# Antibody recognition of a YlmC/YmxH family sporulation protein

The target is a YlmC/YmxH family sporulation protein from Eubacteriales.

Target sequence: MRFWELSNKDVINCKNGHRLGCVGDLEIDVCKLCITDFYVPTGGKYCGCLGKKSEYKIPVGAVIRIGVDSILVDIDEKKCLVK

Starting antibody Fv, numbered sequentially along each chain: VH: QVQLTESGPGLVAPSQSLSITCTVSGFSLTKNFIHWVRQPPGKGLEWLVVIIGEDFKEYNSALKSRLSISKDNSKSQVFLKMNSLQTDDTAMYYCARSLSMDYWGQGTTLTVSS VL: DIELTQSPATLSVTPGDSVSLSCRASQSVILGLHWYQQKSHESPRLLIKYANELFSGIPSRFSGSGSGTDFTLSINSVETEDFGMYFCQQSWFEPDTFGGGTKLEIK

Here is the predicted structure of the unmutated complex.
């Protein structure tokens, strides 16, 4: 699967049915040559002089289903939210 | 108590359309998955469609052109619509909850016959 | 679509015997494999979810094992209420698919 195809799927949390967004970035372990995490932007905006864009950092082990148009994950959203 | 109950017309003529209803209780549709699965007489199970969370839907690709799924959260109901019925659509139709299908309804029989 | 192959097609046993039912996937489904029991004229009943997690209310004589492509449902000391059909189902890839089933019958 190409990253472009992956990034066009909706990421959905199975715990609550919440649409988190689409994969925007990956974390790679270059020593093991494997992907360790997905990054899903929350759609946050910069505010004040410097805004902050938040995102979910989702371990690949949290993926439970690969759909045609979706990726289902099983996560605690608060623990995955990074700034 | 978690319960799912299917209801439908029972007997339908070929080429017609149908709507089957899954009525649920004991959980919220807004945060849960509802699948439709069918079983022809004496045969195995075939997955049809799922509605996920608010309005995400996944379809069996072979049947996608004939299926639609919708829900009414205020009535706790999920609706399966199927067009262009043929005799090989004769089956027991079940609704089931969650990705691992932990709770199933009792099923409703659809017979497609002239 | 992921093909699930269950074997044997029929298994004849005496109550008290221990049995194992096989489900093989055409490609890896990781742990996204579930087991169901279906008795005549009844709805399927979830037994094991995610390969090895016993569902609430299911007797502990049932257990699941395996990952990837090879999965096993085990019943330790079969009881008369256990006779019926057993299906596996995968949820890792859309579309969901089911195995053809194994019939557990009294010898």
């Amino acid at each position: 699967m190409r990253f472009w195809e992956l990034s066009n799927k909706d990421v959905i949390n199975c715990k609550n049915g919440h649409r988190l967004g689409c994969v925007g970035d990956l974390e790679i372990d270059v020593c093991k040559l494997c992907i360790t995490d997905f990054y899903v932007p929350t759609g946050g905006k910069y505010c004040g002089c410097l805004g902050k864009k938040s995102e979910y950092k989702i371990p690949v082990g949290a993926v439970i289903r690969i759909g045609v148009d979706s990726i289902l994950v099983d996560i605690d959203e608060k623990k995955c939210l990074v700034k | 108590q978690v319960q799912l109950t299917e209801s439908g017309p029972g007997l339908v003529a070929p080429s017609q359309s149908l709507s089957i209803t899954c009525t649920v209780s004991g959980f919220s549709l807004t945060k849960n998955f509802i699948h439709w699965v069918r079983q022809p007489p004496g045969k195995g199970l075939e997955w049809l469609v799922v509605i996920i969370g608010e309005d995400f839907k996944e379809y069996n690709s072979a049947l996608k052109s004939r299926l639609s799924i919708s829900k009414d959260n205020s009535k706790s109901q999920v609706f399966l619509k199927m067009n262009s019925l043929q005799t090989d659509d004769t089956a027991m139709y079940y609704c089931a909850r969650s990705l691992s299908m932990d709770y199933w309804g009792q099923g409703t029989t659809l017979t497609v016959s002239s | 679509d992921i093909e699930l192959t269950q074997s044997p097609a029929t298994l004849s046993v005496t109550p008290g015997d221990s049995v194992s039912l096989s489900c093989r996937a055409s490609q890896s489904v990781i742990l996204g494999l579930h087991w169901y029991q279906q008795k005549s004229h009844e709805s399927p009943r979830l037994l094991i979810k995610y390969a090895n997690e016993l569902f609430s209310g299911i007797p502990s004589r049932f257990s699941g094992s395996g990952s990837g492509t090879d999965f096993t449902l085990s019943i330790n000391s079969v009881e008369t209420e256990d006779f019926g059909m057993y299906f596996c189902q995968q949820s890792w890839f859309e579309p969901d698919t089911f195995g053809g089933g194994t019939k557990l019958e009294i010898k």

All structures and binding outcomes here were computed, and none was tested by experiment.

## 1. Heavy-chain F56→Y and light-chain E94→D

This mutant was predicted to diminish binding. Y56 kept the contact with target I12, reached L72 and hydrogen-bonded to S70. The shorter D94 gained a salt bridge to target R65 but lost its hold on V68, while heavy-chain K31 and L99 lost contact with target N16 and R65, respectively. The new polar bonds apparently did not offset the losses.

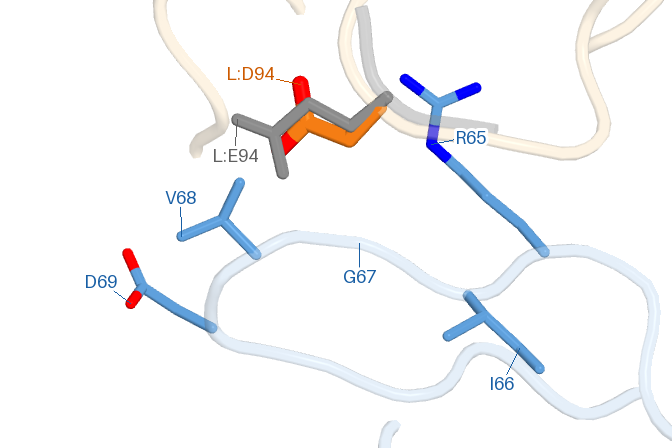
Light-chain E94→D beside target R65, I66 and V68, with the old side chain gray, the new one orange and target residues blue. Only one of the repeated predictions is pictured each time, with dashes for its possible hydrogen bonds; a bond that most other predictions lack is treated as absent in the text.

## 2. Heavy-chain F56→L and light-chain S91→D

The pair scored far below the working design, and the complex could not be modelled reliably. F56 had rested against target I12, and S91 had made a backbone hydrogen bond to target R65. Aspartate might seem a natural partner for arginine, but light-chain D96 already supplied one, and another could have crowded the site.

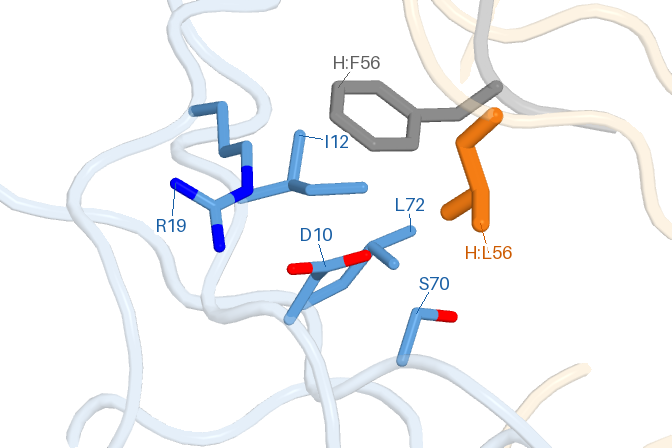
Heavy-chain F56→L near target I12, S70 and L72, with the mutant laid onto the earlier pose.

## 3. Heavy-chain F56→L and light-chain W92→Y

Computed binding went up, and this mutant became the working design. L56 retained target I12 and added S70. Y92, like tryptophan, lay against target V63, I64 and I66 and kept the backbone hydrogen bond to I66, so a smaller ring sufficed for this hydrophobic patch. Neither edit can take sole credit, but leucine's presence here points to S91→D as the previous mutant's problem.

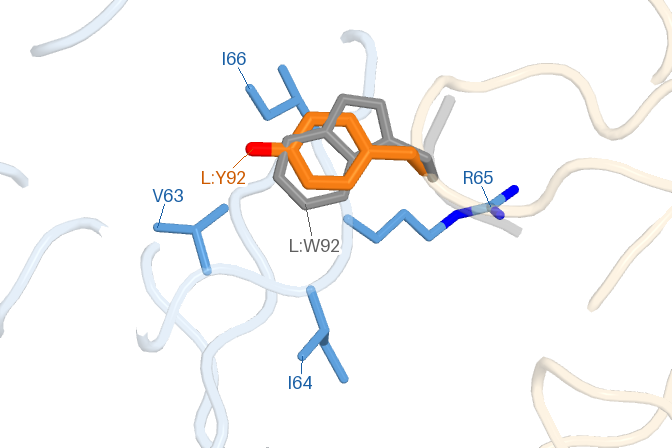
Light-chain W92→Y against target V63, I64 and I66.

## 4. Light-chain S91→N and D96→S

These edits were predicted to be severely damaging and left no dependable model of the complex. Both original residues had engaged target R65. Serine could not reproduce the D96 salt bridge, and asparagine may have been too bulky for position 91.

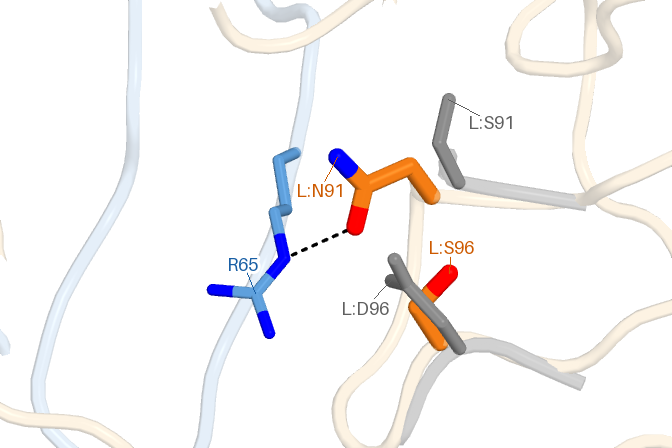
Light-chain S91→N and D96→S around target R65.

## 5. Heavy-chain F33→A and light-chain Y92→T

Computed binding fell sharply. A33 lost the contacts with target C14 and L72, although heavy-chain I52 picked up L72. T92 preserved the backbone bond to target I66 but gave up the ring's packing, and heavy-chain L56 and L99 also lost contacts. Removing both rings probably left too much hydrophobic surface uncovered.

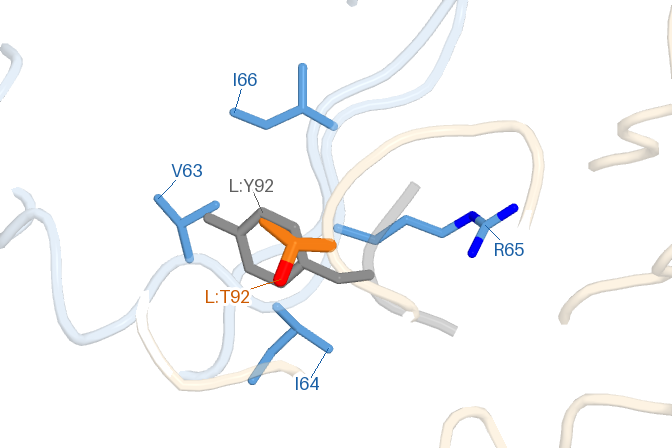
Light-chain Y92→T beside target V63, I64 and I66.

## 6. Heavy-chain L99→F and light-chain E94→I

This mutant scored well below the working design, with its placement uncertain. L99 had fitted against target I64 and R65, where a rigid ring may have lacked room. E94 had followed target G67 and V68, hydrogen-bonding to the backbone there, which an isoleucine side chain cannot do.

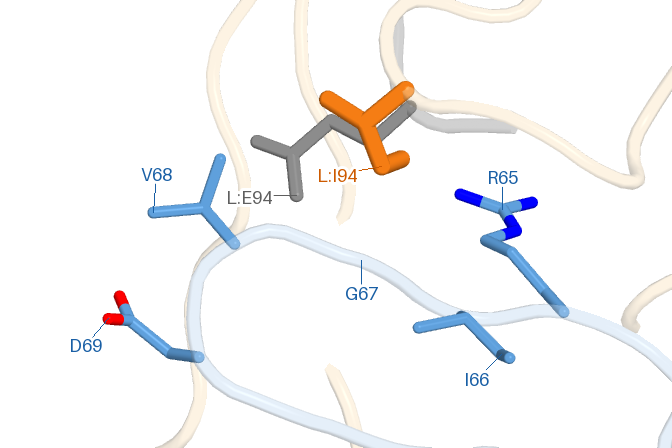
Light-chain E94→I near target I66, G67 and V68.

## 7. Heavy-chain G53→K and S98→D

Together these were predicted to boost binding, and both entered the working design. Glycine had made no lasting contact, whereas K53 lay along target I12 and hydrogen-bonded to the G17 backbone. Lysine suits such a site, having a hydrocarbon stem and a polar tip. Heavy-chain L56 also gained target D69, and L99 gained L72. Position 98 made no stable contact before or after, so any contribution from it was presumably indirect.

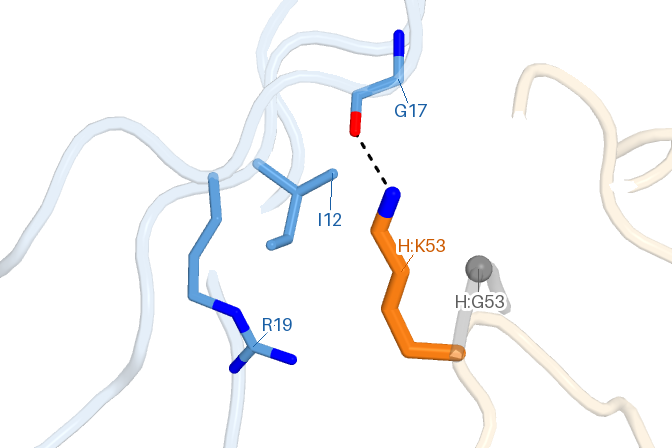
Heavy-chain G53→K near target I12, G17 and R19, with the old binder laid onto the new pose.

## 8. Heavy-chain K31→S and light-chain Y92→F

The edits were predicted to be harmless, but offered no gain and were not kept. S31 still touched target N16, and F92 reproduced tyrosine's contacts with target V63, I64 and I66. Neither the charge at 31 nor the hydroxyl at 92 appeared necessary.

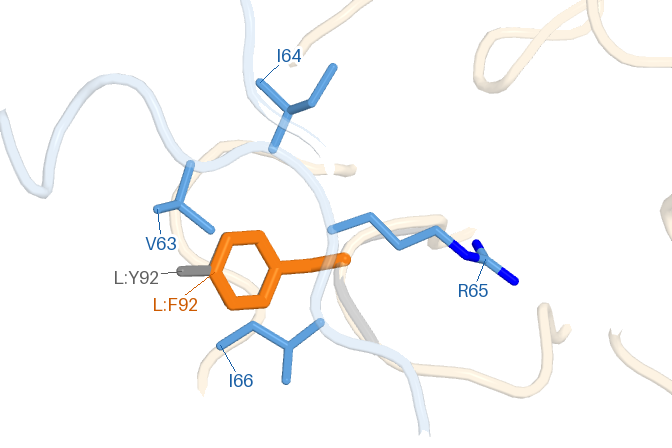
Light-chain Y92→F against target V63, I64 and I66.

## 9. Heavy-chain E58→R and light-chain Y92→I

Computed binding dropped steeply, and no trustworthy pose emerged. E58 had formed a salt bridge with target R65 and a hydrogen bond with S70, so arginine likely brought like charges together. Isoleucine, though hydrophobic, may also have covered the target's V63–I66 patch less well than a flat ring.

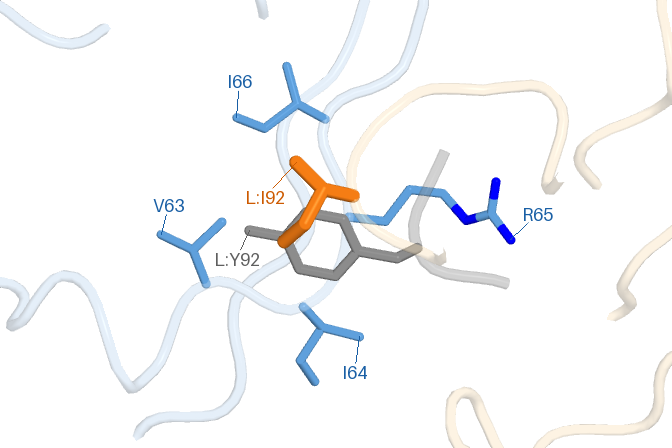
Light-chain Y92→I near target V63, I64 and I66.

## 10. Heavy-chain L56→Y and light-chain E94→D

This combination was predicted to be very harmful. Y56 kept target I12 but traded D69 and S70 for D10 and a hydrogen bond to R19, and heavy-chain K31 lost target N16. D94 bridged to target R65 while retaining V68, so losing V68 could not explain both setbacks with this residue pair. Common to both was the loss of N16, though the contacts leave the cause unsettled.

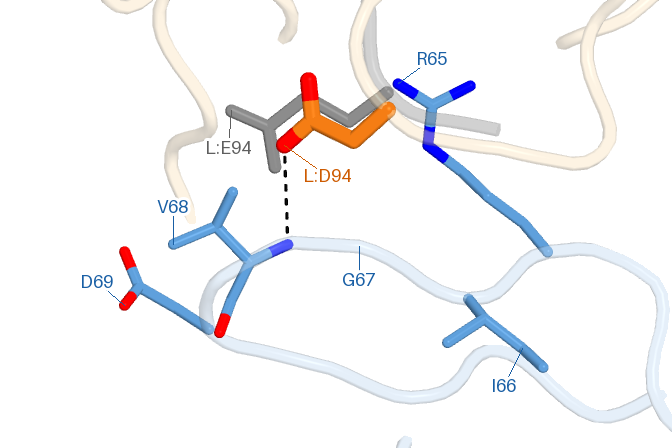
Light-chain E94→D beside target R65, G67 and V68.

## 11. Light-chain Y92→R and F93→V

The mutant scored below the working design. R92 kept the backbone bond to target I66 and added one to the V63 backbone, but no longer packed against I64 or I66. V93 only grazed I66, which phenylalanine had covered. The extra hydrogen bond and a new contact between heavy-chain I52 and target I12 seemed poor compensation.

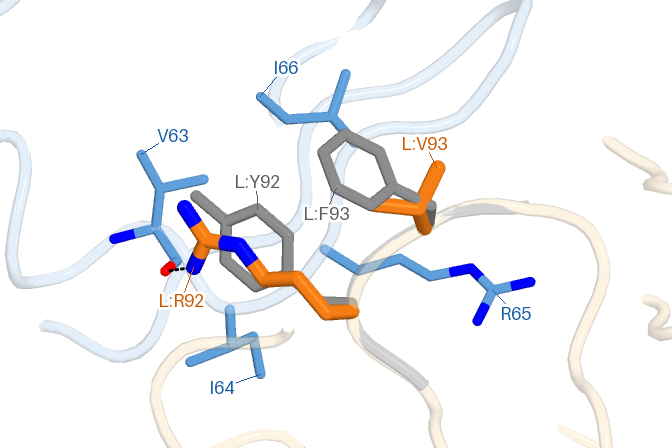
Light-chain Y92→R and F93→V beside target V63, I64 and I66.

## 12. Heavy-chain V50→L and E58→L

Here computed binding went down a long way. L50 lost valine's faint contact with target R65, and L58 merely brushed R65 and S70. Light-chain E94 formed a salt bridge to R65 and heavy-chain D55 bonded to target R19, but heavy-chain K31, F33 and K53 lost target N16, L72 and I12, respectively. Extra hydrophobic bulk near the arginine may have shifted the heavy chain.

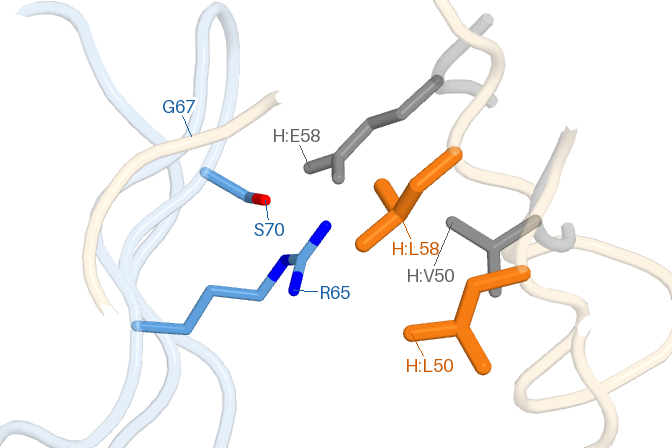
Heavy-chain V50→L and E58→L near target R65, G67 and S70.

## 13. Heavy-chain I52→N and light-chain S91→R

The edits were predicted to diminish binding greatly, and the binder's position could not be established. Asparagine replaced a hydrophobic partner of target L72 with a polar one, while R91 introduced bulk and positive charge beside target R65. Either could have been disruptive.

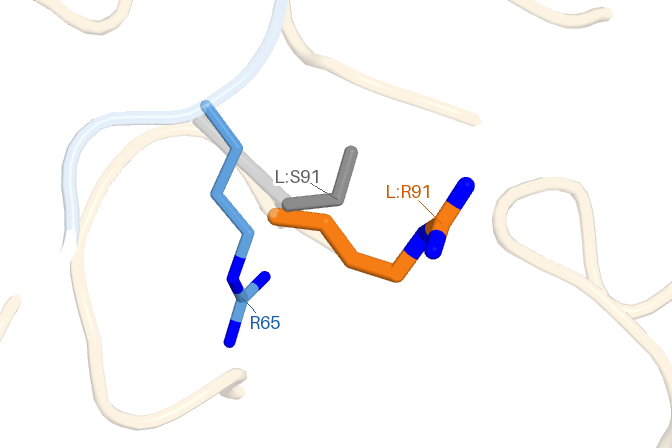
Light-chain S91→R beside target R65, with the mutant laid onto the earlier pose.

## 14. Heavy-chain L56→S and light-chain S91→D

This mutant scored far below the working design and gave no credible complex. Serine offered little to replace leucine's packing against target I12, D69 and S70. Every substitution at light-chain 91, whether acidic, neutral or basic, had accompanied an uncertain pose, suggesting a limit on size, although none was tested alone.

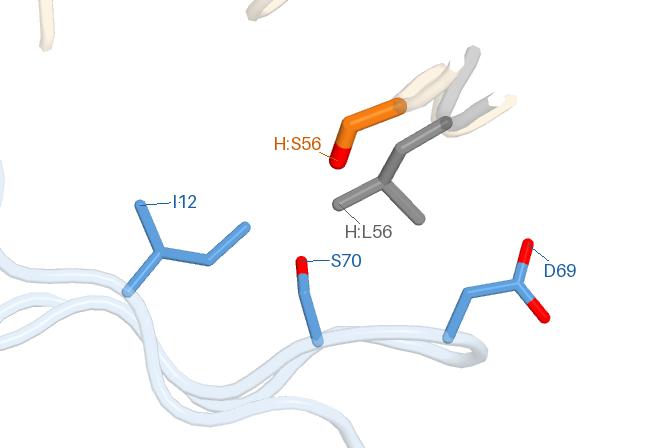
Heavy-chain L56→S near target I12, D69 and S70.

## 15. Heavy-chain K53→S and light-chain F93→H

These changes were predicted to be highly damaging. S53 reached neither target I12 nor G17, the more polar H93 scarcely met target I66, and heavy-chain K31 lost target N16. The result was consistent with a need for length at 53 and a hydrophobic ring at 93.

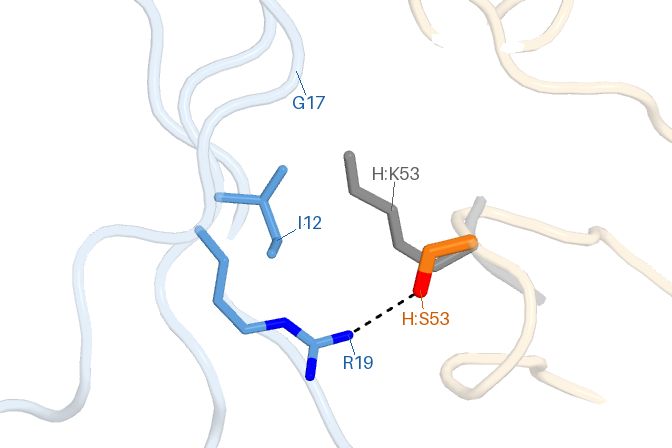
Heavy-chain K53→S near target I12, G17 and R19.

## 16. Heavy-chain T30→K and E58→G

The pair was predicted to be tolerated, and the working design stayed as it was. K30, like threonine, only skimmed target G17. G58 lost the bonds to target R65 and S70, but light-chain E94 formed a salt bridge to R65 while releasing the V68 backbone, and heavy-chain I52 gained target I12. E58 thus appeared dispensable, so the earlier arginine and leucine mutants more likely suffered from what they introduced, or from their partner edits.

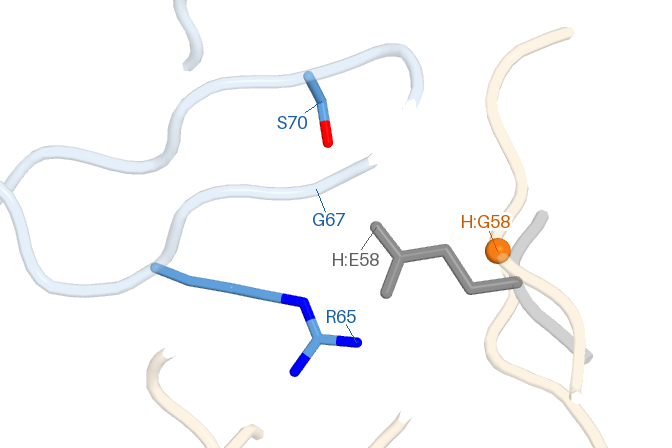
Heavy-chain E58→G near target R65, G67 and S70.

## What the target wants from a binder

The best design came from mutant 7 and carried heavy-chain G53→K, F56→L and S98→D with light-chain W92→Y. It scored far above the starting design, with a confidently predicted interface.

Final sequence: VH: QVQLTESGPGLVAPSQSLSITCTVSGFSLTKNFIHWVRQPPGKGLEWLVVIIKEDLKEYNSALKSRLSISKDNSKSQVFLKMNSLQTDDTAMYYCARDLSMDYWGQGTTLTVSS VL: DIELTQSPATLSVTPGDSVSLSCRASQSVILGLHWYQQKSHESPRLLIKYANELFSGIPSRFSGSGSGTDFTLSINSVETEDFGMYFCQQSYFEPDTFGGGTKLEIK

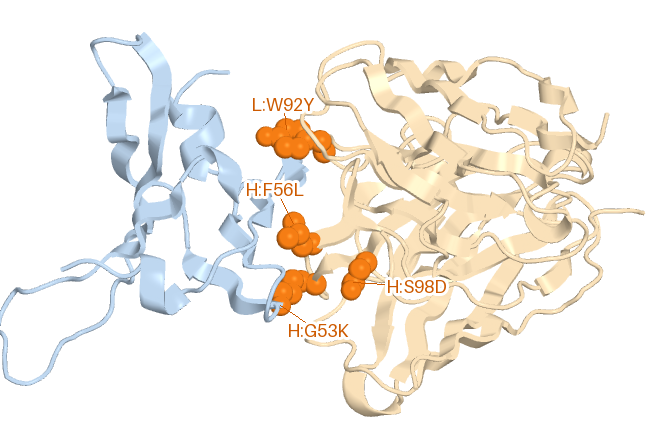
The final complex, with the target pale blue, the binder pale orange and side chains that differ from the start as orange spheres.

The predictions favor hydrophobic cover for the target's V63–I66 stretch: an aromatic ring at light-chain 92, phenylalanine at light-chain 93 and leucine at heavy-chain 99. Backbone hydrogen bonds from light-chain 92 and 94 to target I66 accompany that packing, with glutamate preferred at 94.

Around target R65, they favor a small serine at light-chain 91 and an acidic partner in light-chain D96. Heavy-chain E58 adds a salt bridge but seems replaceable by glycine. Elsewhere, the favored heavy chain sets F33 and I52 against target L72, leucine at 56 against I12, and a long lysine at 53 reaching the G17 backbone, while D55 pairs with target R19.

The models argue against added bulk or positive charge near target R65, and against small or polar replacements for the hydrophobic contacts. Extra polar bonds did not rescue mutants that lost packing. Because every mutant carried paired edits, these preferences for individual positions remain inferences.